# Shaping an antibody Fv against Nse1

The target is non-structural maintenance of chromosomes element 1 (Nse1) from Schizosaccharomyces pombe: MEKERQDGLSDKHKFILQYIMCRTAGVDNEQVRELVQEQYGETATVEDVINELNNSLHNFDFKIKRVQDQLDGRLTLHFQNLSGDPVSQMATPYPPVQIELMRKIIEWIMKCDDYQYSLTTLQIQKLSRKEMGLAPSVIESHLHTFERDGWLRQREGIWTFTNHALAELDAYLHNEYESNLYECNACREIVIAGYVCDCGYCLHVYCCKHLAHVNCINCNTPWANATVIGRW

The starting Fv and first reference, with heavy and light chains each numbered sequentially: VH: QVQLQQSGPRLVRPSQTLSLTCAISGDSVSDDSVAWSWIRQSPSRGLEWLGRTYYRYKWYDDYAVSVKSRITVNPDTSRNQFTLQLNSVTPEDTALYYCARDQGIAAAFLYYFDYWGQGTLVTVSS VL: QSALTQPASVSGSPGQSITISCTGTSSDVGGYNYVSWYQQHPDKAPKVLLYEVSNRPSGVSSRFSGSKSGNTASLTISGLQAEDQADYHCSSWTTSSTYVFGGGTKLTVL

This is the structural model for those sequences.
Amino acid sequence: MEKERQDGLSDKHKFILQYIMCRTAGVDNEQVRELVQEQYGETATVEDVINELNNSLHNFDFKIKRVQDQLDGRLTLHFQNLSGDPVSQMATPYPPVQIELMRKIIEWIMKCDDYQYSLTTLQIQKLSRKEMGLAPSVIESHLHTFERDGWLRQREGIWTFTNHALAELDAYLHNEYESNLYECNACREIVIAGYVCDCGYCLHVYCCKHLAHVNCINCNTPWANATVIGRW
Amino acid sequence: QVQLQQSGPRLVRPSQTLSLTCAISGDSVSDDSVAWSWIRQSPSRGLEWLGRTYYRYKWYDDYAVSVKSRITVNPDTSRNQFTLQLNSVTPEDTALYYCARDQGIAAAFLYYFDYWGQGTLVTVSS
Amino acid sequence: QSALTQPASVSGSPGQSITISCTGTSSDVGGYNYVSWYQQHPDKAPKVLLYEVSNRPSGVSSRFSGSKSGNTASLTISGLQAEDQADYHCSSWTTSSTYVFGGGTKLTVL
Repeated sequence: MEKERQDGLSDKHKFILQYIMCRTAGVDNEQVRELVQEQYGETATVEDVINELNNSLHNFDFKIKRVQDQLDGRLTLHFQNLSGDPVSQMATPYPPVQIELMRKIIEWIMKCDDYQYSLTTLQIQKLSRKEMGLAPSVIESHLHTFERDGWLRQREGIWTFTNHALAELDAYLHNEYESNLYECNACREIVIAGYVCDCGYCLHVYCCKHLAHVNCINCNTPWANATVIGRW
Repeated sequence: QVQLQQSGPRLVRPSQTLSLTCAISGDSVSDDSVAWSWIRQSPSRGLEWLGRTYYRYKWYDDYAVSVKSRITVNPDTSRNQFTLQLNSVTPEDTALYYCARDQGIAAAFLYYFDYWGQGTLVTVSS
Repeated sequence: QSALTQPASVSGSPGQSITISCTGTSSDVGGYNYVSWYQQHPDKAPKVLLYEVSNRPSGVSSRFSGSKSGNTASLTISGLQAEDQADYHCSSWTTSSTYVFGGGTKLTVL
């Protein structure tokens, strides 16, 4: 075991921290695992290194969050600032109109009907013209910027939050949209891809598969009959 | 470095309430990546998990079925500690009680106890 | 009683390998990979040796390894040393969102 200074972090820990910090949209856990093994040996684990980093970072209101993809369970690591307003922080490089558009898109996603937690490009264009007076070509440009910067993702013109956005917006979504949220009963994280049983028990797609339950443990109704959350 | 320091009475009379405290240093009781558990150990039962409390935008609790009707685990953020309260104790509650940091709510589902308190032997007798 | 079954005792000579079993059900050891192992010396708190069946925390010797097949998890200690004399406990997360422990195994180093 490498001897650590009394002031916190070894040079190897600082290297791992810098690697994660430089990848603001998140970094694949397997890439960090390779670096940890390279720096500390093949028996070292990412979990231990991240826990040690977080013990030091906590005093400065920073944290490395492990985020599990709701569909396939792949882990990414995200450096977070726990202080301040997350939307203002994420949108700092944007002009005021883009900041307001991001706040509106968050609202429109969270208030979607039918459990979809996603919007088509056309829906965003229509809503932004109605509520902000923006032209469709302006919206396309802004959506491209939000996708490039890792805040939104799309598949076939259906837009929703990235894992990075969910991590950064977690407190904001809980504070502003508590009545519109579903939380996974297995891991207590926000659900935008999953299932909700008629009894209210809710799981991510991956958590449902990972727990290998055929029926809801709360009411014993088959998961095959549950309402789908999100478009995936 | 995370450390857990236990305190509380060592002798409790039957039908009374057992109350133990676990003080945390090097982490926060409201750290949303971990949970805070109570575990006890006796010769007849070995180690037995009792329950836990944890923060995810509000406080959640999970309790073992065997004690669910009698147990409360409470956080205290101002003192950075958490407590065990076990009501209506009998001599069968005589055990060595531990608090522990619980990794079982992280997104990666790690489910193990990485830091333990020093243990408090509680005897329930007249 | 304990929810997981471990042998009450096991012994070995220095330098040998020994294996401690932990048998549960499809609702715990068989249903998940959330098995952990703890070493406990007399008058000390338990110390985690393995989590997620086979992962070692920082500072745990590579002489400790773990595996699982069906409803049974195993802790293997290779190159047995005198300081390995202790109690060993297994634990698993359950489908009822609780933890369960084995009854413990006393390892004697001859």

All structures and binding effects here are predicted by computation, and none is measured in a laboratory.

## The third loops and their neighbours

Is the heavy A106V/A107G mutant worth pursuing for binding? No, it is predicted to bind far worse. In the reference, heavy Ala106 has no lasting contact, while heavy Ala107 rests against target Gln68. The mutant cannot be placed reliably on the target, so contacts offer no explanation. The starting design remains the reference.

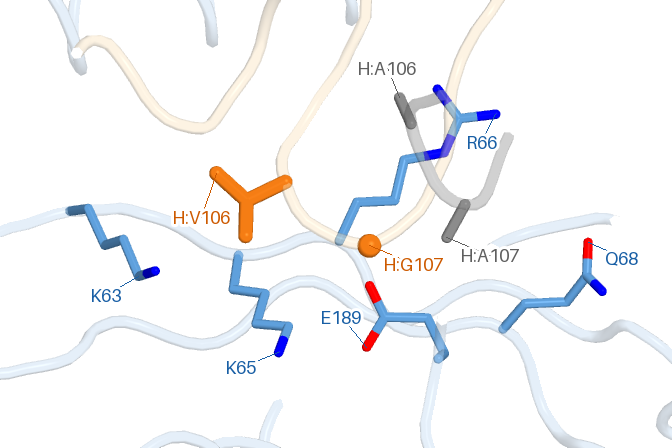
Heavy A106V/A107G near target Arg66 and Gln68, with old side chains gray, new ones orange and target residues blue. In every panel, a dashed line is a polar contact in that particular model; some don't hold up in repeat predictions, and the text doesn't count them.

Does heavy A106P with light Y34F/W93Y outperform the reference? No, it is predicted to underperform by a wide margin, and is dropped. Of the original residues, only light Tyr34 engages the target steadily, packing against and hydrogen bonding to its His210. Phenylalanine lacks tyrosine's hydroxyl and proline restricts the backbone, but without a dependable model of the complex, no single swap can be blamed.

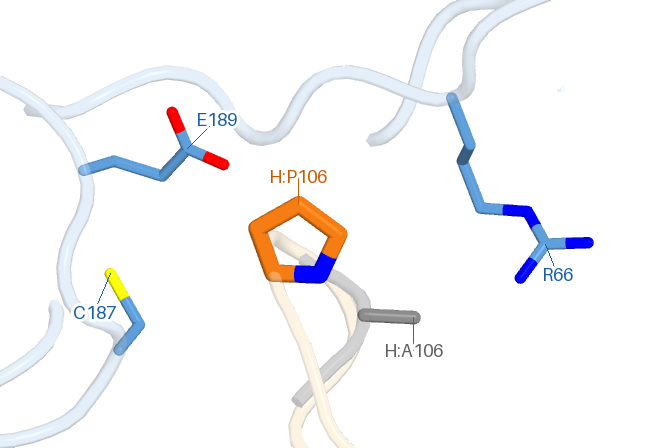
Heavy A106P with target Arg66, Cys187 and Glu189.

## The target's histidines and Gln68

Would heavy S28R/V34Y/Y57S make binding worse or better? Better, by prediction, and this mutant becomes the reference. Heavy Arg28 lies against target His58, which serine only grazed. Heavy Tyr34 brushes target Glu47, Asn51 and Arg66, where valine had no steady contact. Heavy Ser57 trades tyrosine's packing on target Asp170 and Ala171 for hydrogen bonds to Asp170 and His174. Polar bonding may suit that patch, but the binder also shifts, and the three swaps share the credit.

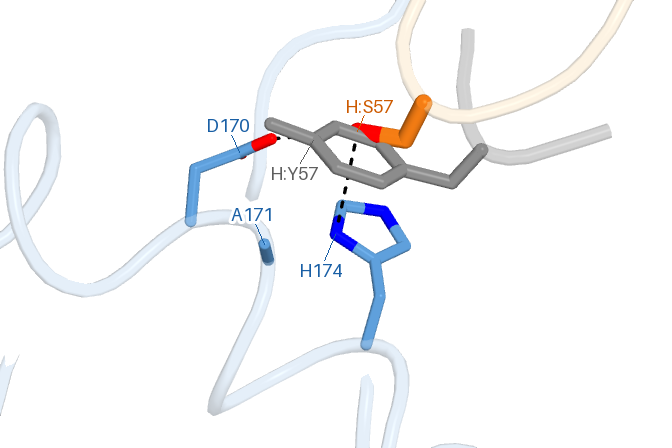
Heavy Y57S beside target Asp170, Ala171 and His174.

Does heavy G26H/A107L with light Y32N/W93F damage the interface? No, predicted binding holds about level, and the reference stays. Heavy His26 keeps the backbone hydrogen bond to target Asn55, and heavy Leu107 packs against target Arg66, Gln68 and Leu75 more fully than alanine. However, light Asn32 loses tyrosine's hold on target His210 and Leu211, and light Phe93 loses a faint contact with that leucine. Gains and losses may cancel.

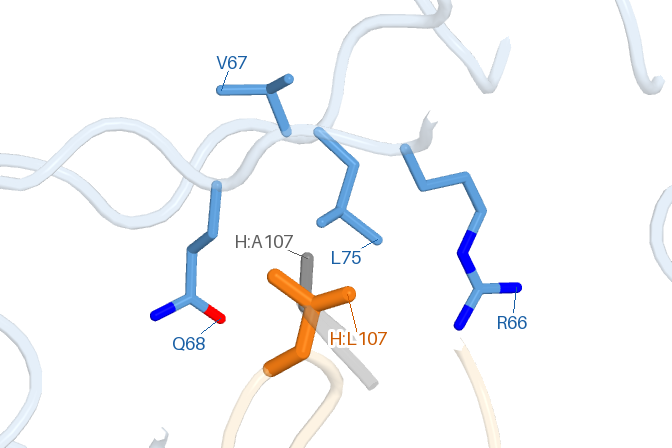
Heavy A107L among target Arg66, Gln68 and Leu75.

Does heavy R28T with light Y32V/T95G lose affinity? Yes, modelled affinity falls, so these swaps are left behind. Heavy Thr28 no longer packs against target His58. Light Val32 gives up tyrosine's packing on target His210 and Leu211 and its hydrogen bond to the Leu211 backbone. Light Gly95 only skims target His213, where threonine sat snugly. All three side chains shrink, so lost packing is a plausible cause.

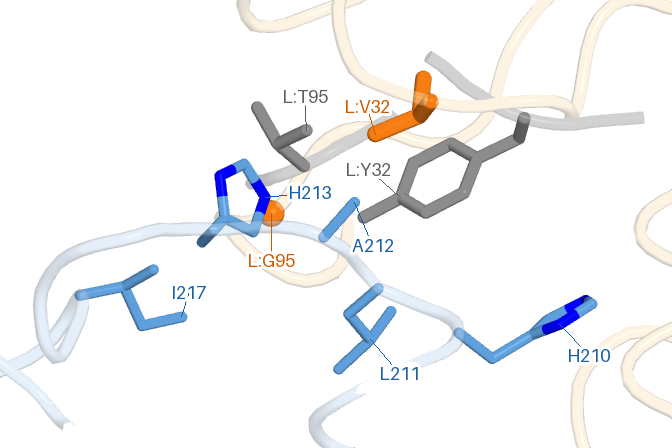
Light Y32V/T95G near target His210, Leu211 and His213.

## Around target Asp170, Arg66 and Lys63

Is heavy S57R/A106D with light Y34F/W93Y worth pursuing? Yes, it is predicted to bind better and becomes the reference. Heavy Arg57 forms a salt bridge with target Asp170 while keeping serine's hydrogen bond to His174. Heavy Asp106 pairs with target Arg66, where alanine had no partner. Light Phe34 moves from target His210 to Leu211, against which light Tyr93 also settles. Complementary charges probably help, though no swap is isolated. Both light swaps appeared in an earlier losing mutant, so their context matters.

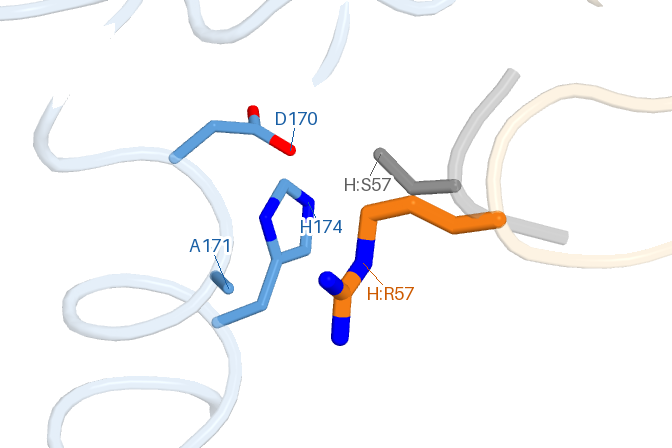
Heavy S57R with target Asp170, Ala171 and His174.

Does heavy S33E/D106V/A107G outperform the reference? No, they are predicted to perform alike, and the reference stands. Heavy Val106 loses the salt bridge to target Arg66, but heavy Glu33, replacing an unengaged serine, supplies another, which may compensate. Heavy Gly107 loosens the contact with target Gln68. The valine and glycine that fared so poorly in the starting design are tolerated here.

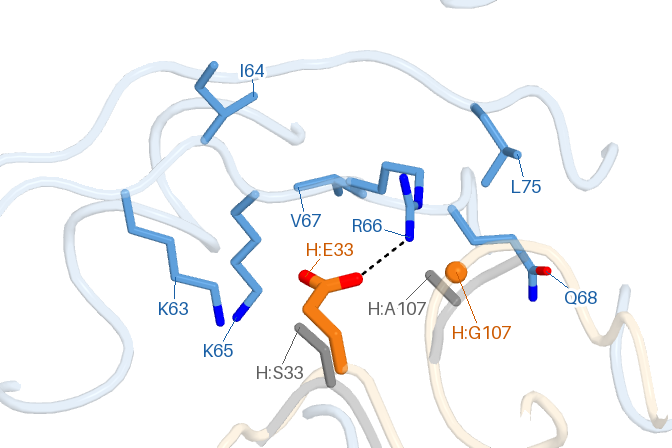
Heavy S33E/A107G near target Arg66, Gln68 and Leu75.

Would heavy S33E/S37N make this binder worse or better? Neither, according to the prediction, so it is not carried forward. Heavy Glu33 again pairs with target Arg66, while heavy position 37 has no steady contact before or after. Other contacts come and go, including the loss of heavy Arg56's salt bridge to target Glu189, which may offset the new one.

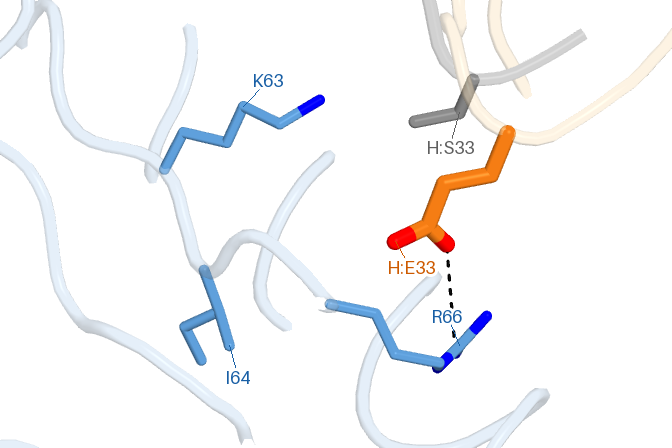
Heavy S33E beside target Lys63, Ile64 and Arg66.

Does heavy D31S/S33E with light R56K harm the interface? No, binding is expected to hold, and the reference is unchanged. Heavy Ser31 gains a glancing contact with target Asn51, heavy Glu33 bridges to target Arg66, and light position 56 stays unengaged. The binder shifts, however, and heavy Arg56 and Asp106 lose their salt bridges. Contacts seem to be redistributed without net gain.

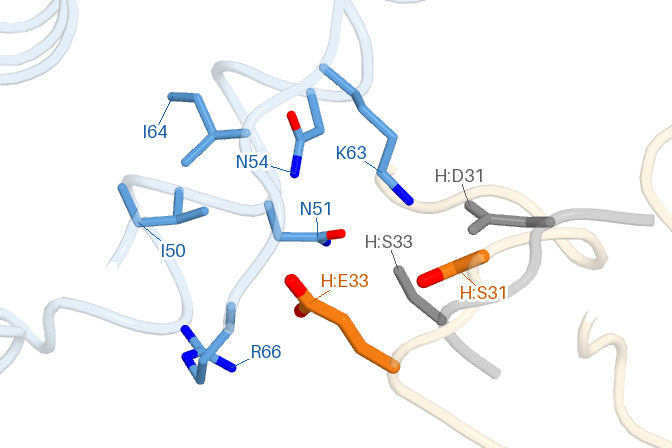
Heavy D31S/S33E with target Asn51, Asn54 and Arg66.

Does the heavy R28Y/D32I mutant lose affinity? Yes, the predicted loss is large, and it is discarded. In the reference, heavy Arg28 leans on target His58 and heavy Asp32 forms a salt bridge with target Lys63. Isoleucine cannot keep that charge pair, which may matter, but the mutant has no trustworthy bound structure and the two swaps are not separated.

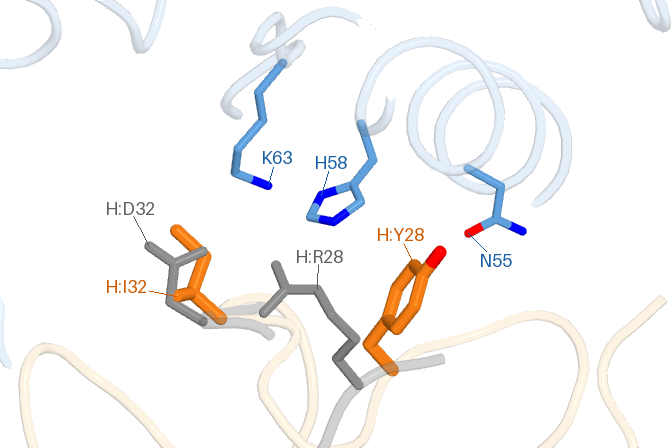
Heavy R28Y/D32I near target Asn55, His58 and Lys63.

Is heavy D31S/S33E/Q103R with light R56K worth pursuing? Yes, its computed binding is better, making it the reference. Heavy Ser31 again grazes target Asn51, heavy Glu33 pairs with target Arg66, and light Lys56 has no steady contact. Those three swaps were neutral together, so heavy Q103R makes the difference in this setting. Unlike glutamine, the arginine just reaches target Glu47. Charge attraction may contribute, as may the survival of the heavy Arg56 and Asp106 salt bridges.

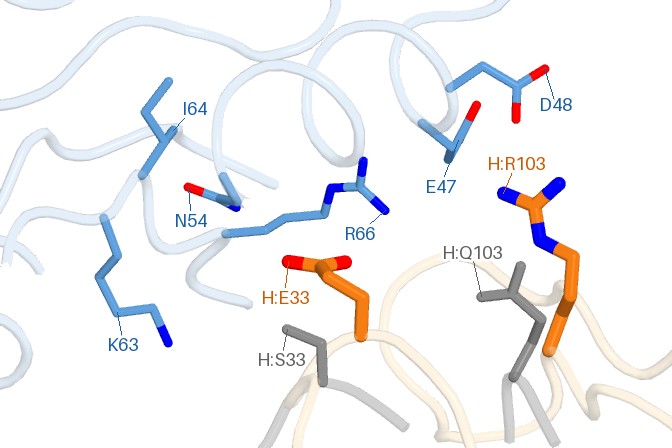
Heavy S33E/Q103R with target Glu47, Asp48 and Arg66.

## Target Ile50, Leu75 and the acidic patch

Does heavy E33Y outperform the reference at binding? No, the two are modelled as about equal, and the reference stays. Heavy Tyr33 gives up the salt bridge to target Arg66, instead packing against target Ile50 and hydrogen bonding to the backbone of target Ile64. This looks like an even exchange.

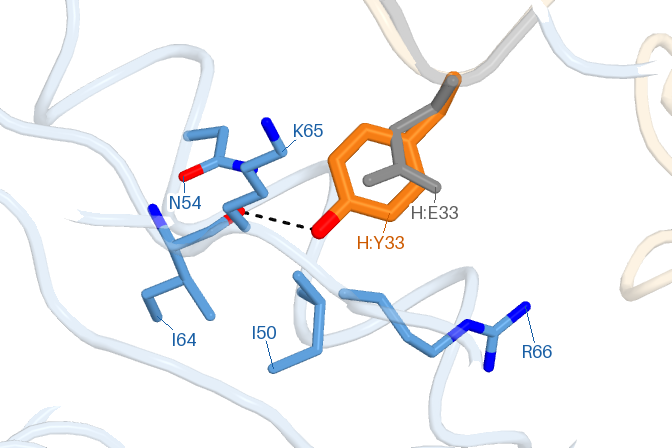
Heavy E33Y among target Ile50, Ile64 and Arg66.

Would heavy A107P make binding worse or better? Neither, as predicted binding barely changes, and the reference is kept. Heavy Pro107 nestles against target Leu75, which alanine only brushed. Meanwhile, heavy Glu33 loses its salt bridge to target Arg66, possibly cancelling the added nonpolar contact.

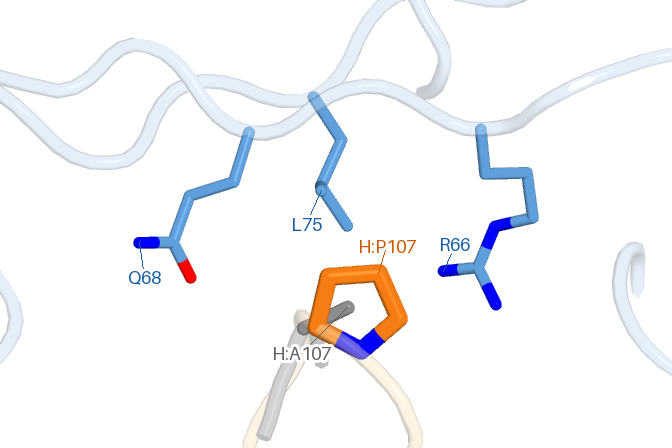
Heavy A107P beside target Arg66, Gln68 and Leu75.

Does heavy R57N/R101T with light Y32Q damage the interface? Yes, predicted binding suffers greatly, and the mutant is set aside. In the reference, heavy Arg57 forms salt bridges with target Asp170, Glu183 and Glu189. Asparagine offers hydrogen bonds to target His174 and Glu183, but no charge. Heavy Thr101 loses faint contacts with target Asp48 and Asn51, and light Gln32 leaves target His210 and Leu211 for His213. The lost charge pairing is a likely contributor, though three swaps and a shift of the binder prevent firm attribution.

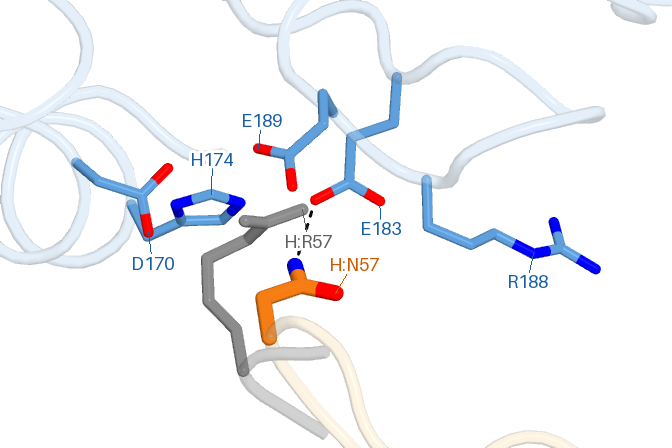
Heavy R57N with target Asp170, His174, Glu183 and Glu189.

Does the heavy E33Y/A107P mutant lose affinity? No, it gains predicted affinity and becomes the reference. Heavy Tyr33 replaces the salt bridge with packing against target Ile50 and Arg66. Heavy Pro107 remains in loose contact with target Gln68 and Leu75 and now skims Arg66, while heavy Ser31 gains a hydrogen bond to target Asn51. Each swap alone was neutral, so the benefit needs both. Perhaps, since proline already disrupts the glutamate's bridge, tyrosine adds packing at little further cost.

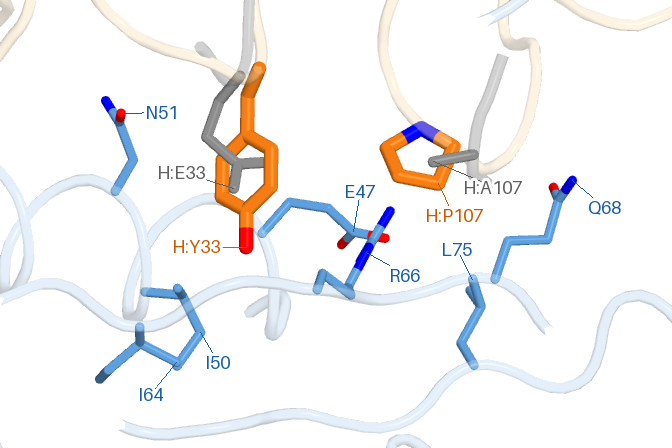
Heavy E33Y/A107P near target Ile50, Asn51, Arg66 and Leu75.

## The whole interface

This last reference is the best design overall, predicted to bind far better than the start, with moderate confidence in its modelled interface: VH: QVQLQQSGPRLVRPSQTLSLTCAISGDRVSSDYYAWSWIRQSPSRGLEWLGRTYYRRKWYDDYAVSVKSRITVNPDTSRNQFTLQLNSVTPEDTALYYCARDRGIDPAFLYYFDYWGQGTLVTVSS VL: QSALTQPASVSGSPGQSITISCTGTSSDVGGYNFVSWYQQHPDKAPKVLLYEVSNKPSGVSSRFSGSKSGNTASLTISGLQAEDQADYHCSSYTTSSTYVFGGGTKLTVL

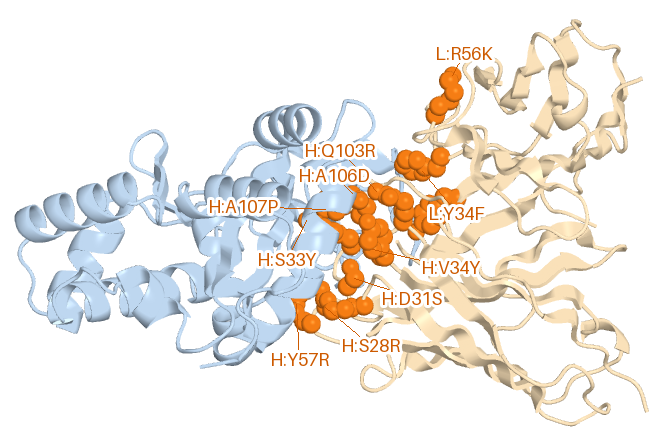
The final complex, with the target pale blue, the binder pale orange and side chains that differ from the start as orange spheres.

The predictions favor a binder that matches this target's charges patch by patch. Heavy Arg57 faces target Asp170, Glu183 and Glu189, supported by heavy Arg56, while heavy Tyr54 and Tyr60 engage target Arg188. Acidic heavy Asp32 and Asp106 meet target Lys63 and Arg66, respectively. Arginine is also favored at heavy position 103, despite little direct contact.

They also favor substantial side chains for packing: heavy Arg28 on target His58, heavy Tyr34 on target Asn51, heavy Phe109 on target Cys207 and His210, and light Tyr32 and Phe34 on target Leu211. Heavy Tyr33 is favored when accompanied by heavy Pro107.

The combinations to avoid, on these predictions, are those that remove the charge at heavy position 32 or 57, or shrink heavy position 28 and light positions 32 and 95 together. An extra salt bridge need not improve predicted binding, so each swap is best judged alongside the contacts it displaces.